Researcher: The target is a bacterial DUF2147 domain-containing protein: MRNLATLLALIFTTALSAQDITGRWVTIDDNTGKRRSVVEITLKNGKASGRIVEIFDKSKVNNTCEVCTDDRKGKRVLGMEIIRDMEKDGDEWEDGTILDPDNGKVYDCKLWVENGRLMVRGYVAFFFRTQTWVRE

The starting design is a 67-residue minibinder: QRPPIEPEEEGAQEFMEAVENGDFEAVMKMLEKIFEKAGDGDDDEDFEEIFKMLQEMLQEYLEKKQQ

Backbone model:
């Protein structure tokens, strides 16, 4: 009885953890501290991706990523998939990427939830910067 | 306030091991990855910070080696 309940609790918490990064997250402009955008993270075929679904500065809602160098070049930033191909590994999501539409650069990415906040880590080689996004 | 750039411990160890072993090919490959991501040097605070950290790592190693 106790061992079965423990196994069921582990299965339930594992399933909840697989969806822990999904939903709508408010991003913060690193330089001003103001709310920048809302990113919606969704799962498809066990991988996570993220789209910009809102831009708070209304003068920028029609901006395009002219500095992008891949299939996103010239596309509207609003609606853009900026997080791609994230795979779950334990309590973290890895092996995917994040695009910064302001400079068009694509970084290796790690995501995890800590204290109800989404930690977003982008890499240049073995150096990284971690941003914190808050749930909408 | 801008989040700081930090070195990942395992990657930093691999870099310093390559330096210590004189594996210049491995060192240059890692530096190339950094330069690929570097923006305009005048306006790229991240590149300047990364370069400074690399210098400090190498200087600390050299000081330790001369004990």
């Amino acid at each position: 009885m106790r061992n079965l309940a423990t196994l069921l609790a582990l299965i339930f918490t594992t399933a909840l953890s697989a969806q822990d990064i999904t939903g709508r997250w408010v991003t913060i402009d690193d330089n001003t501290g103001k709310r920048r955008s809302v990113v919606e993270i969704t799962l498809k075929n066990g991988k996570a991706s993220g789209r910009i679904v809102e831009i708070f500065d209304k003068s920028k809602v029609n901006n395009t990523c002219e500095v992008c160098t891949d299939d996103r070049k010239g596309k509207r930033v609003l609606g853009m998939e900026i997080i791609r191909d994230m795979e779950k590994d334990g309590d973290e999501w890895e092996d995917g990427t994040i695009l910064d539409p302001d400079n068009g650069k694509v970084y290796d990415c790690k995501l995890w939830v800590e204290n109800g906040r989404l930690m977003v880590r982008g890499y240049v080689a073995f150096f990284f910067r971690t941003q914190t996004w808050v749930r909408e | 306030q801008r989040p700081p750039i930090e070195p990942e411990e395992e990657g930093a160890q691999e870099f310093m091991e390559a330096v210590e072993n004189g594996d210049f090919e491995a060192v240059m490959k890692m530096l190339e990855k950094i330069f690929e991501k570097a923006g305009d040097g005048d306006d790229d605070e991240d590149f300047e910070e990364i370069f400074k950290m690399l210098q400090e790592m190498l200087q600390e190693y050299l000081e330790k080696k001369q004990q």

Where do they meet?

Modeller: The site centres on the target's V124, A125, F126, F127 and F128, a hydrophobic stretch of strand and loop flanked by positively charged K105 and R129. The binder's N-terminal loop runs alongside, with P3, E6 and E8 hydrogen bonding through their backbones to target R129, F128 and F126. Its helices cover V124, F126 and F127, while its D44 and D46 form salt bridges with K105 and R129. All structures and binding outcomes here are computer predictions, not measurements.

Researcher: Each trial is compared with the baseline, the best design so far. What happens with the binder replacements P4D, I5W and G11I?

Modeller: Computed binding goes down. Originally I5 rests against target F127 and R129, while P4 and G11 only graze the site. The variant has no reliable placement, so its contacts cannot be read. Added bulk or the loss of proline's rigidity could be responsible.

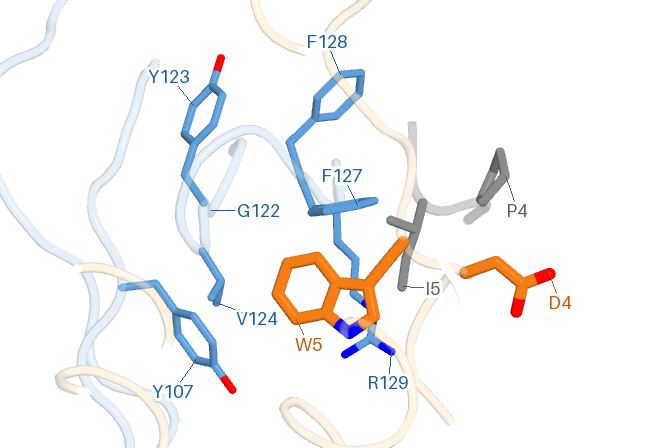
I5W and P4D near target F127, F128 and R129, with old side chains gray, new ones orange and target residues blue. These views use one predicted model apiece and draw its polar contacts as dashes; the discussion ignores those that don't recur across predictions.

Researcher: And K37M with A38D, at the end of helix 2?

Modeller: Computed binding holds about level. M37 loses the lysine's hydrogen bond to the target's V106 backbone, but keeps its own backbone bond to K105 and lies against K105, Y107 and V124. Nonpolar contact may offset the lost bond. D38 finds no steady partner, and the salt bridge to K105 passes from binder D44 to D43.

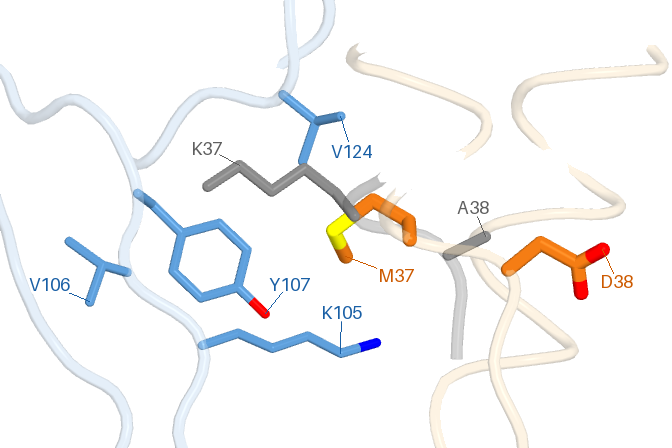
K37M and A38D beside target K105, V106, Y107 and V124.

Researcher: What about F15W and M53V, in helices 1 and 3?

Modeller: There is little change in computed binding. W15 still meets target F126 and V53 still meets F127, suggesting some latitude in hydrophobic size. New contacts from binder M30 to A125 and E49 to R129 bring no net gain.

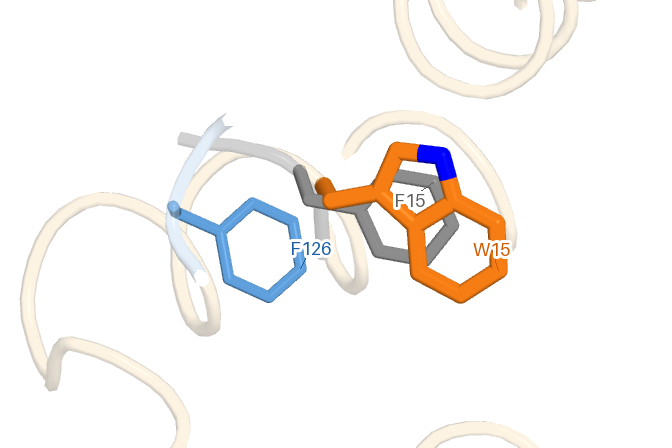
F15W next to target F126.

Researcher: Next, R2K and I34V?

Modeller: Computed binding goes up, and this becomes the baseline. K2 remains near the like charge of target R129, but adds a backbone hydrogen bond and close contact with target D30. In helix 2, the smaller V34 keeps V124 while losing A125 and F127. The extra attachment at the N-terminus may help, though the two replacements cannot be separated.

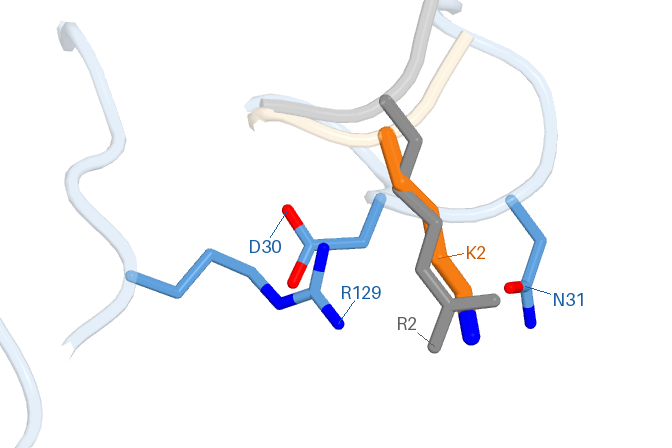
R2K among target D30, N31 and R129.

Researcher: How do E8Q, F47L and M57E fare?

Modeller: Computed binding drops sharply, and the binder's position becomes uncertain. In the baseline, E8 bonds to the target's F126 backbone, while F47 and M57 in helix 3 touch V124 and F126. Putting a charge beside F126 could be costly, as could shrinking F47, but neither is tested alone.

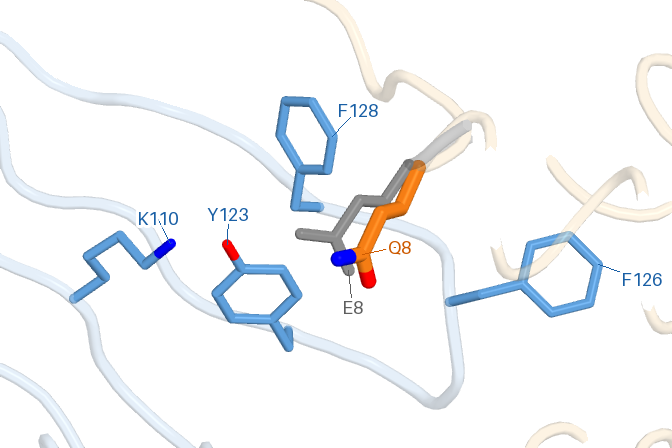
E8Q near target Y123, F126 and F128.

Researcher: What do Q13R, L54I and Y61A do?

Modeller: They raise computed binding, and all three join the baseline. The contacts do not explain why. Binder positions 13 and 61 have no steady target partner before or after, I54 keeps F127 but gives up F126, and binder V34 loses V124.

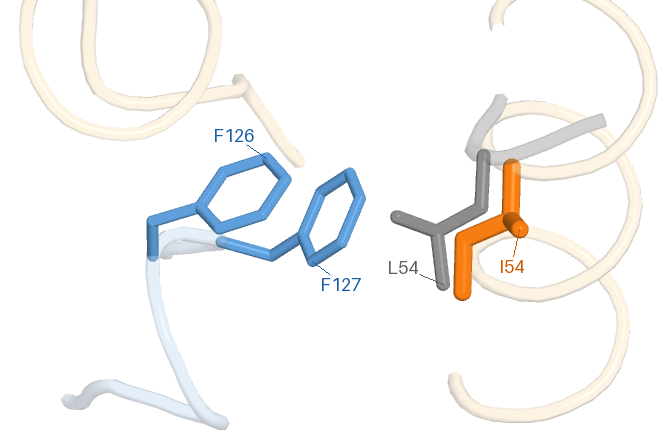
L54I beside target F126 and F127.

Researcher: Then E8T with M53L?

Modeller: Up goes computed binding, so both are carried forward. T8 preserves the backbone bond to target F126 and the contacts with F126 and F128, and L53 stays against F127. Elsewhere in the binder, V34 regains V124 and F127, E49 forms a salt bridge with R129, and A12 leaves F126. Threonine favors extended backbones and leucine suits helices, so the pair may support a better fit.

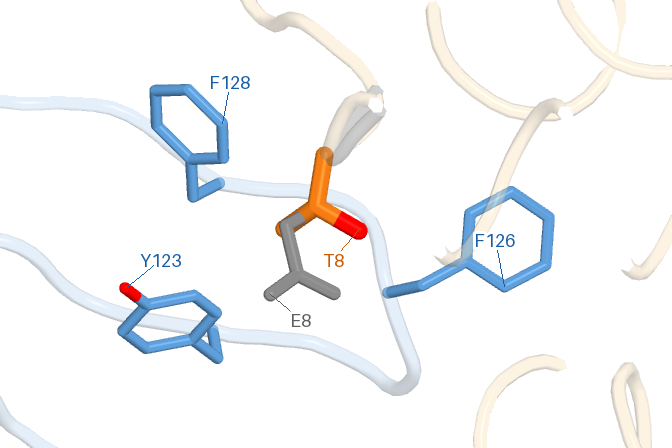
E8T with target Y123, F126 and F128.

Researcher: What about G41D and E45P, around the start of helix 3?

Modeller: Computed binding stays about the same. D41 makes a salt bridge with target K105 where glycine had no partner, and position 45 stays clear of the target. An exposed ion pair competes with water, which may be why it adds so little.

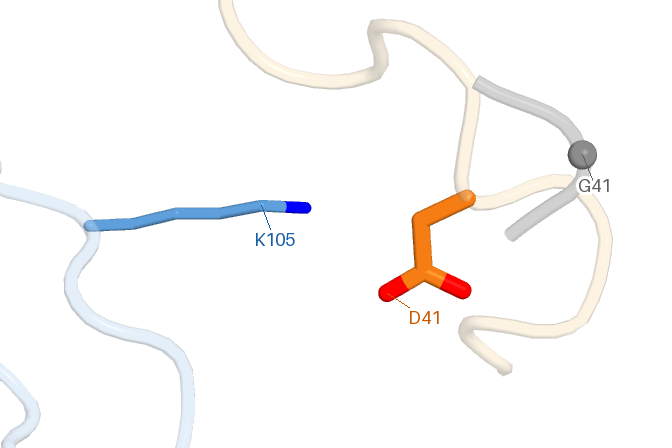
G41D near target K105, with the old binder laid onto the new pose.

Researcher: And P3S with E6R, in the N-terminal loop?

Modeller: Computed binding hardly moves. S3 keeps the backbone bond to target R129, trading proline's snug contacts for a hydrogen bond to the T130 backbone. R6 holds F128 as glutamate did, despite the reversed charge. These positions seem to work mainly through their backbones.

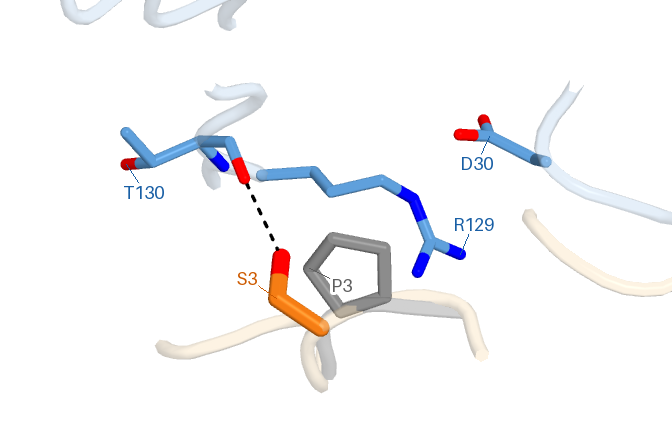
P3S near target D30, R129 and T130.

Researcher: What if G41D and E45P come with K33A?

Modeller: Again computed binding is essentially unchanged. In helix 2, K33 only skims target D108, V124 and A125, and alanine still brushes A125, so there seems little to lose. Binder I50 gains V124 and P45 has no partner. D41 now merely grazes K105, suggesting its salt bridge is not dependable.

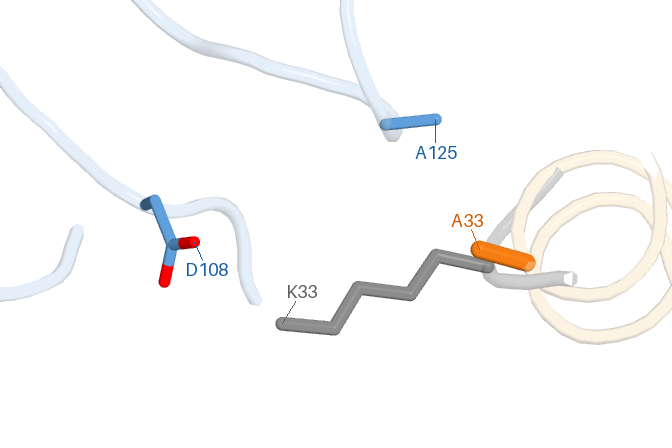
K33A near target D108 and A125.

Researcher: How about I5V and L31Q?

Modeller: That pair lowers computed binding. The shorter V5 retains target F127 but no longer reaches R129. In the binder's helix 2, Q31 loses leucine's faint contact with F126, and M30 comes off that ring too. Binder A38 gains a backbone bond to K105 and I50 gains V124, but the thinner hydrophobic cover appears to matter more.

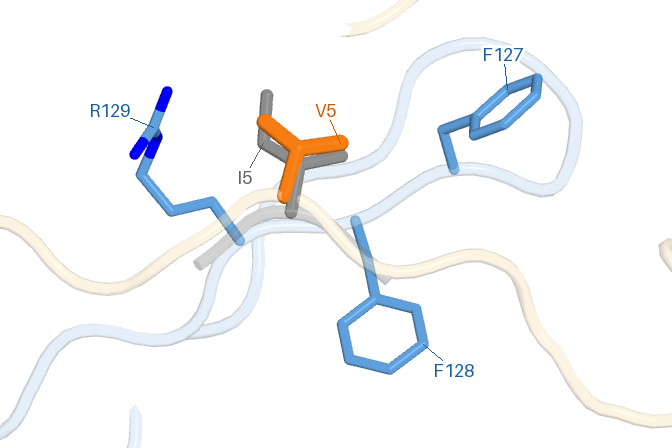
I5V beside target F127, F128 and R129.

Researcher: Next are G11F and F47D.

Modeller: Computed binding falls steeply. D47 loses the phenylalanine's contacts with target K105 and V124. F11 reaches F126 and F127, and binder K33 and V34 also meet F126, but P7, F15 and M30 all lose it. The new ring may displace these partners, and aspartate is a poor match for a nonpolar patch. Either could contribute.

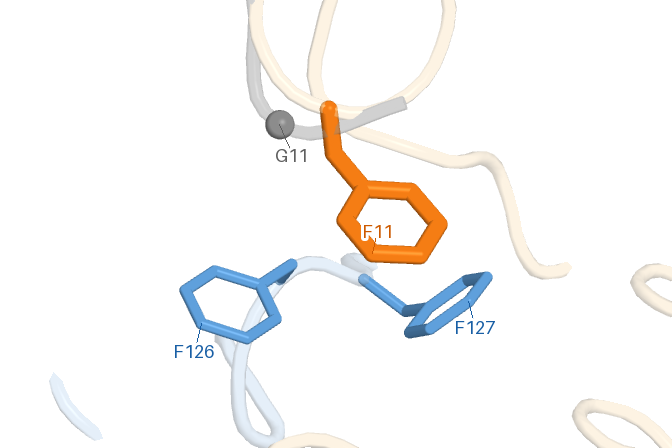
G11F against target F126 and F127.

Researcher: What comes of E6D with F15Y?

Modeller: A large fall in computed binding, with no trustworthy arrangement of the complex. In the baseline, E6 pairs with the target's F128 backbone and F15 touches F126. Aspartate might disturb the pairing, or tyrosine's hydroxyl might sit badly in nonpolar surroundings. Size alone is an unlikely cause, since tryptophan is tolerated at 15.

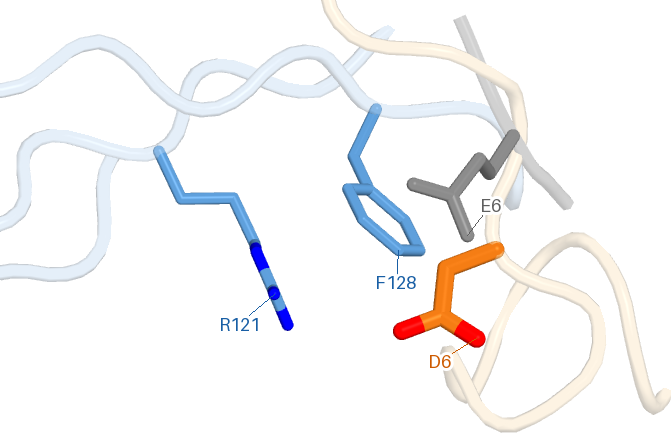
E6D near target R121 and F128, with the variant laid onto the earlier design's pose.

Researcher: And E6M, K33R and D46I together?

Modeller: Computed binding comes out about even. M6 keeps the backbone pairing with target F128, and R33 remains marginal. I46 gives up the salt bridge to R129, so that bridge appears dispensable. Binder V34 loses V124 as I50 gains it, and K37 loses its backbone bond to K105.

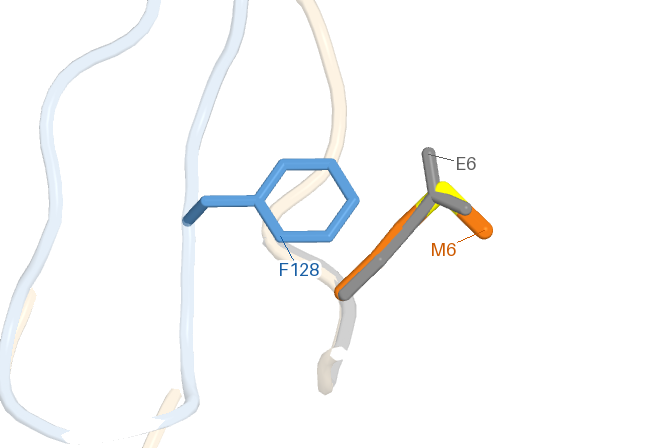
E6M alongside target F128.

Researcher: What does F47D do alongside M57W?

Modeller: Computed binding goes far down. D47 trades its hydrophobic contacts for a salt bridge with target K105, and W57 touches F126 and F127 as methionine did. Binder P7 and F15 lose F126, and V34 loses V124, though T8 gains Y123 and I50 gains V124. Tryptophan may crowd the site, but every trial replacing F47 fares badly, which suggests its ring matters.

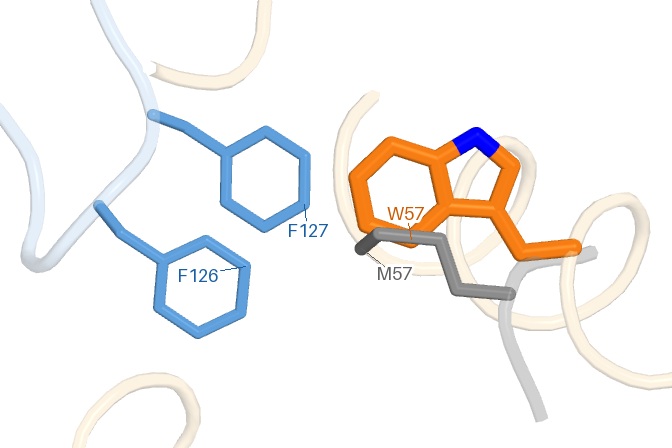
M57W against target F126 and F127.

Researcher: And E6D paired with K2R?

Modeller: Computed binding is much as before. R2 keeps target D30 and R129 and adds a hydrogen bond to N31, binder K33 settles against A125, and D6 preserves the pairing with F128. That points to F15Y as the likelier cause of the earlier fall. Since arginine serves as well as lysine here, the gain from R2K and I34V may also owe more to the valine.

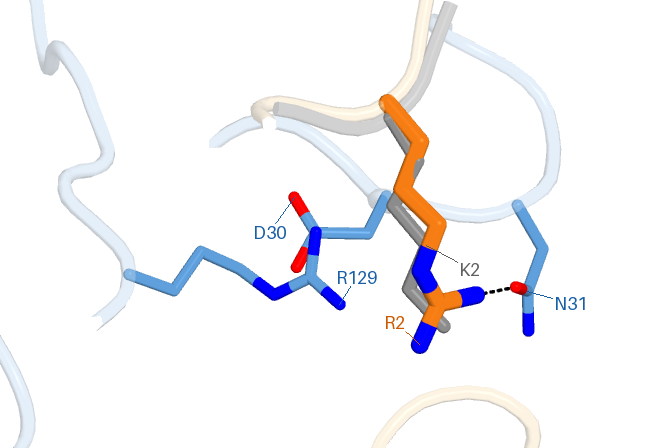
K2R among target D30, N31 and R129.

Researcher: What about I5L and G11V?

Modeller: Computed binding declines heavily. L5 keeps target F127 and R129 and adds F128, while V11 presses against F126. Binder P7 and F15 lose that ring, and V34 shifts to it from V124. New contacts from binder K37 to A125 and D46 to K105 do not compensate. Isoleucine, phenylalanine and valine at 11 all accompany losses, so glycine may leave necessary room, although it is never replaced alone.

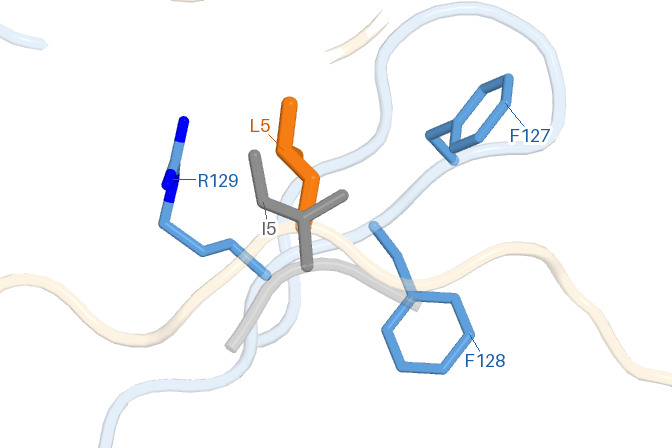
I5L beside target F127, F128 and R129.

Researcher: Which design is best overall, and what does this target want?

Modeller: The best carries R2K, E8T, Q13R, I34V, M53L, L54I and Y61A. Its computed binding is far above the start, with a confidently predicted interface: QKPPIEPTEEGAREFMEAVENGDFEAVMKMLEKVFEKAGDGDDDEDFEEIFKLIQEMLQEALEKKQQ

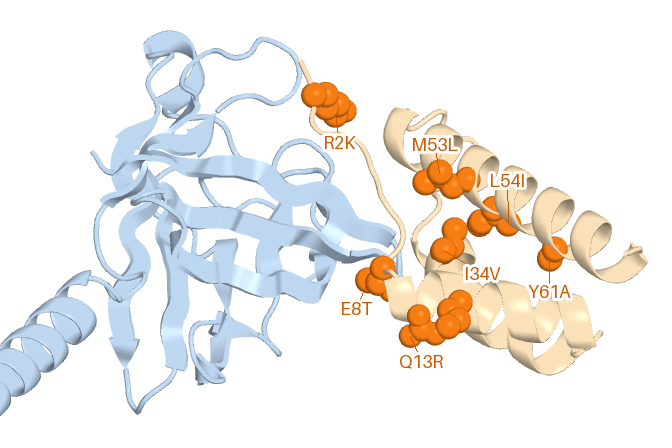
The whole final complex, with the target pale blue, the binder pale orange and side chains that differ from the start as orange spheres.

Modeller: The predictions favor an extended binder loop whose backbone bonds to target R129, F128 and F126 through positions 3, 6 and 8. Position 6 accepts varied side chains, 3 takes proline or serine, and the best design has threonine at 8 and isoleucine at 5.

They also favor close hydrophobic cover, with binder P7, F15, M30 and M57 around target F126, binder I50, L53 and I54 against F127, and binder V34 and F47 over V124. Acidic residues near target K105 and R129 fit, but adding or removing a salt bridge there changes little.

The changes to avoid, inferred from trials with several replacements, are bulk at binder position 11, replacing I5 or F47, tyrosine at 15, glutamine at 31, and charge or a large ring at 57.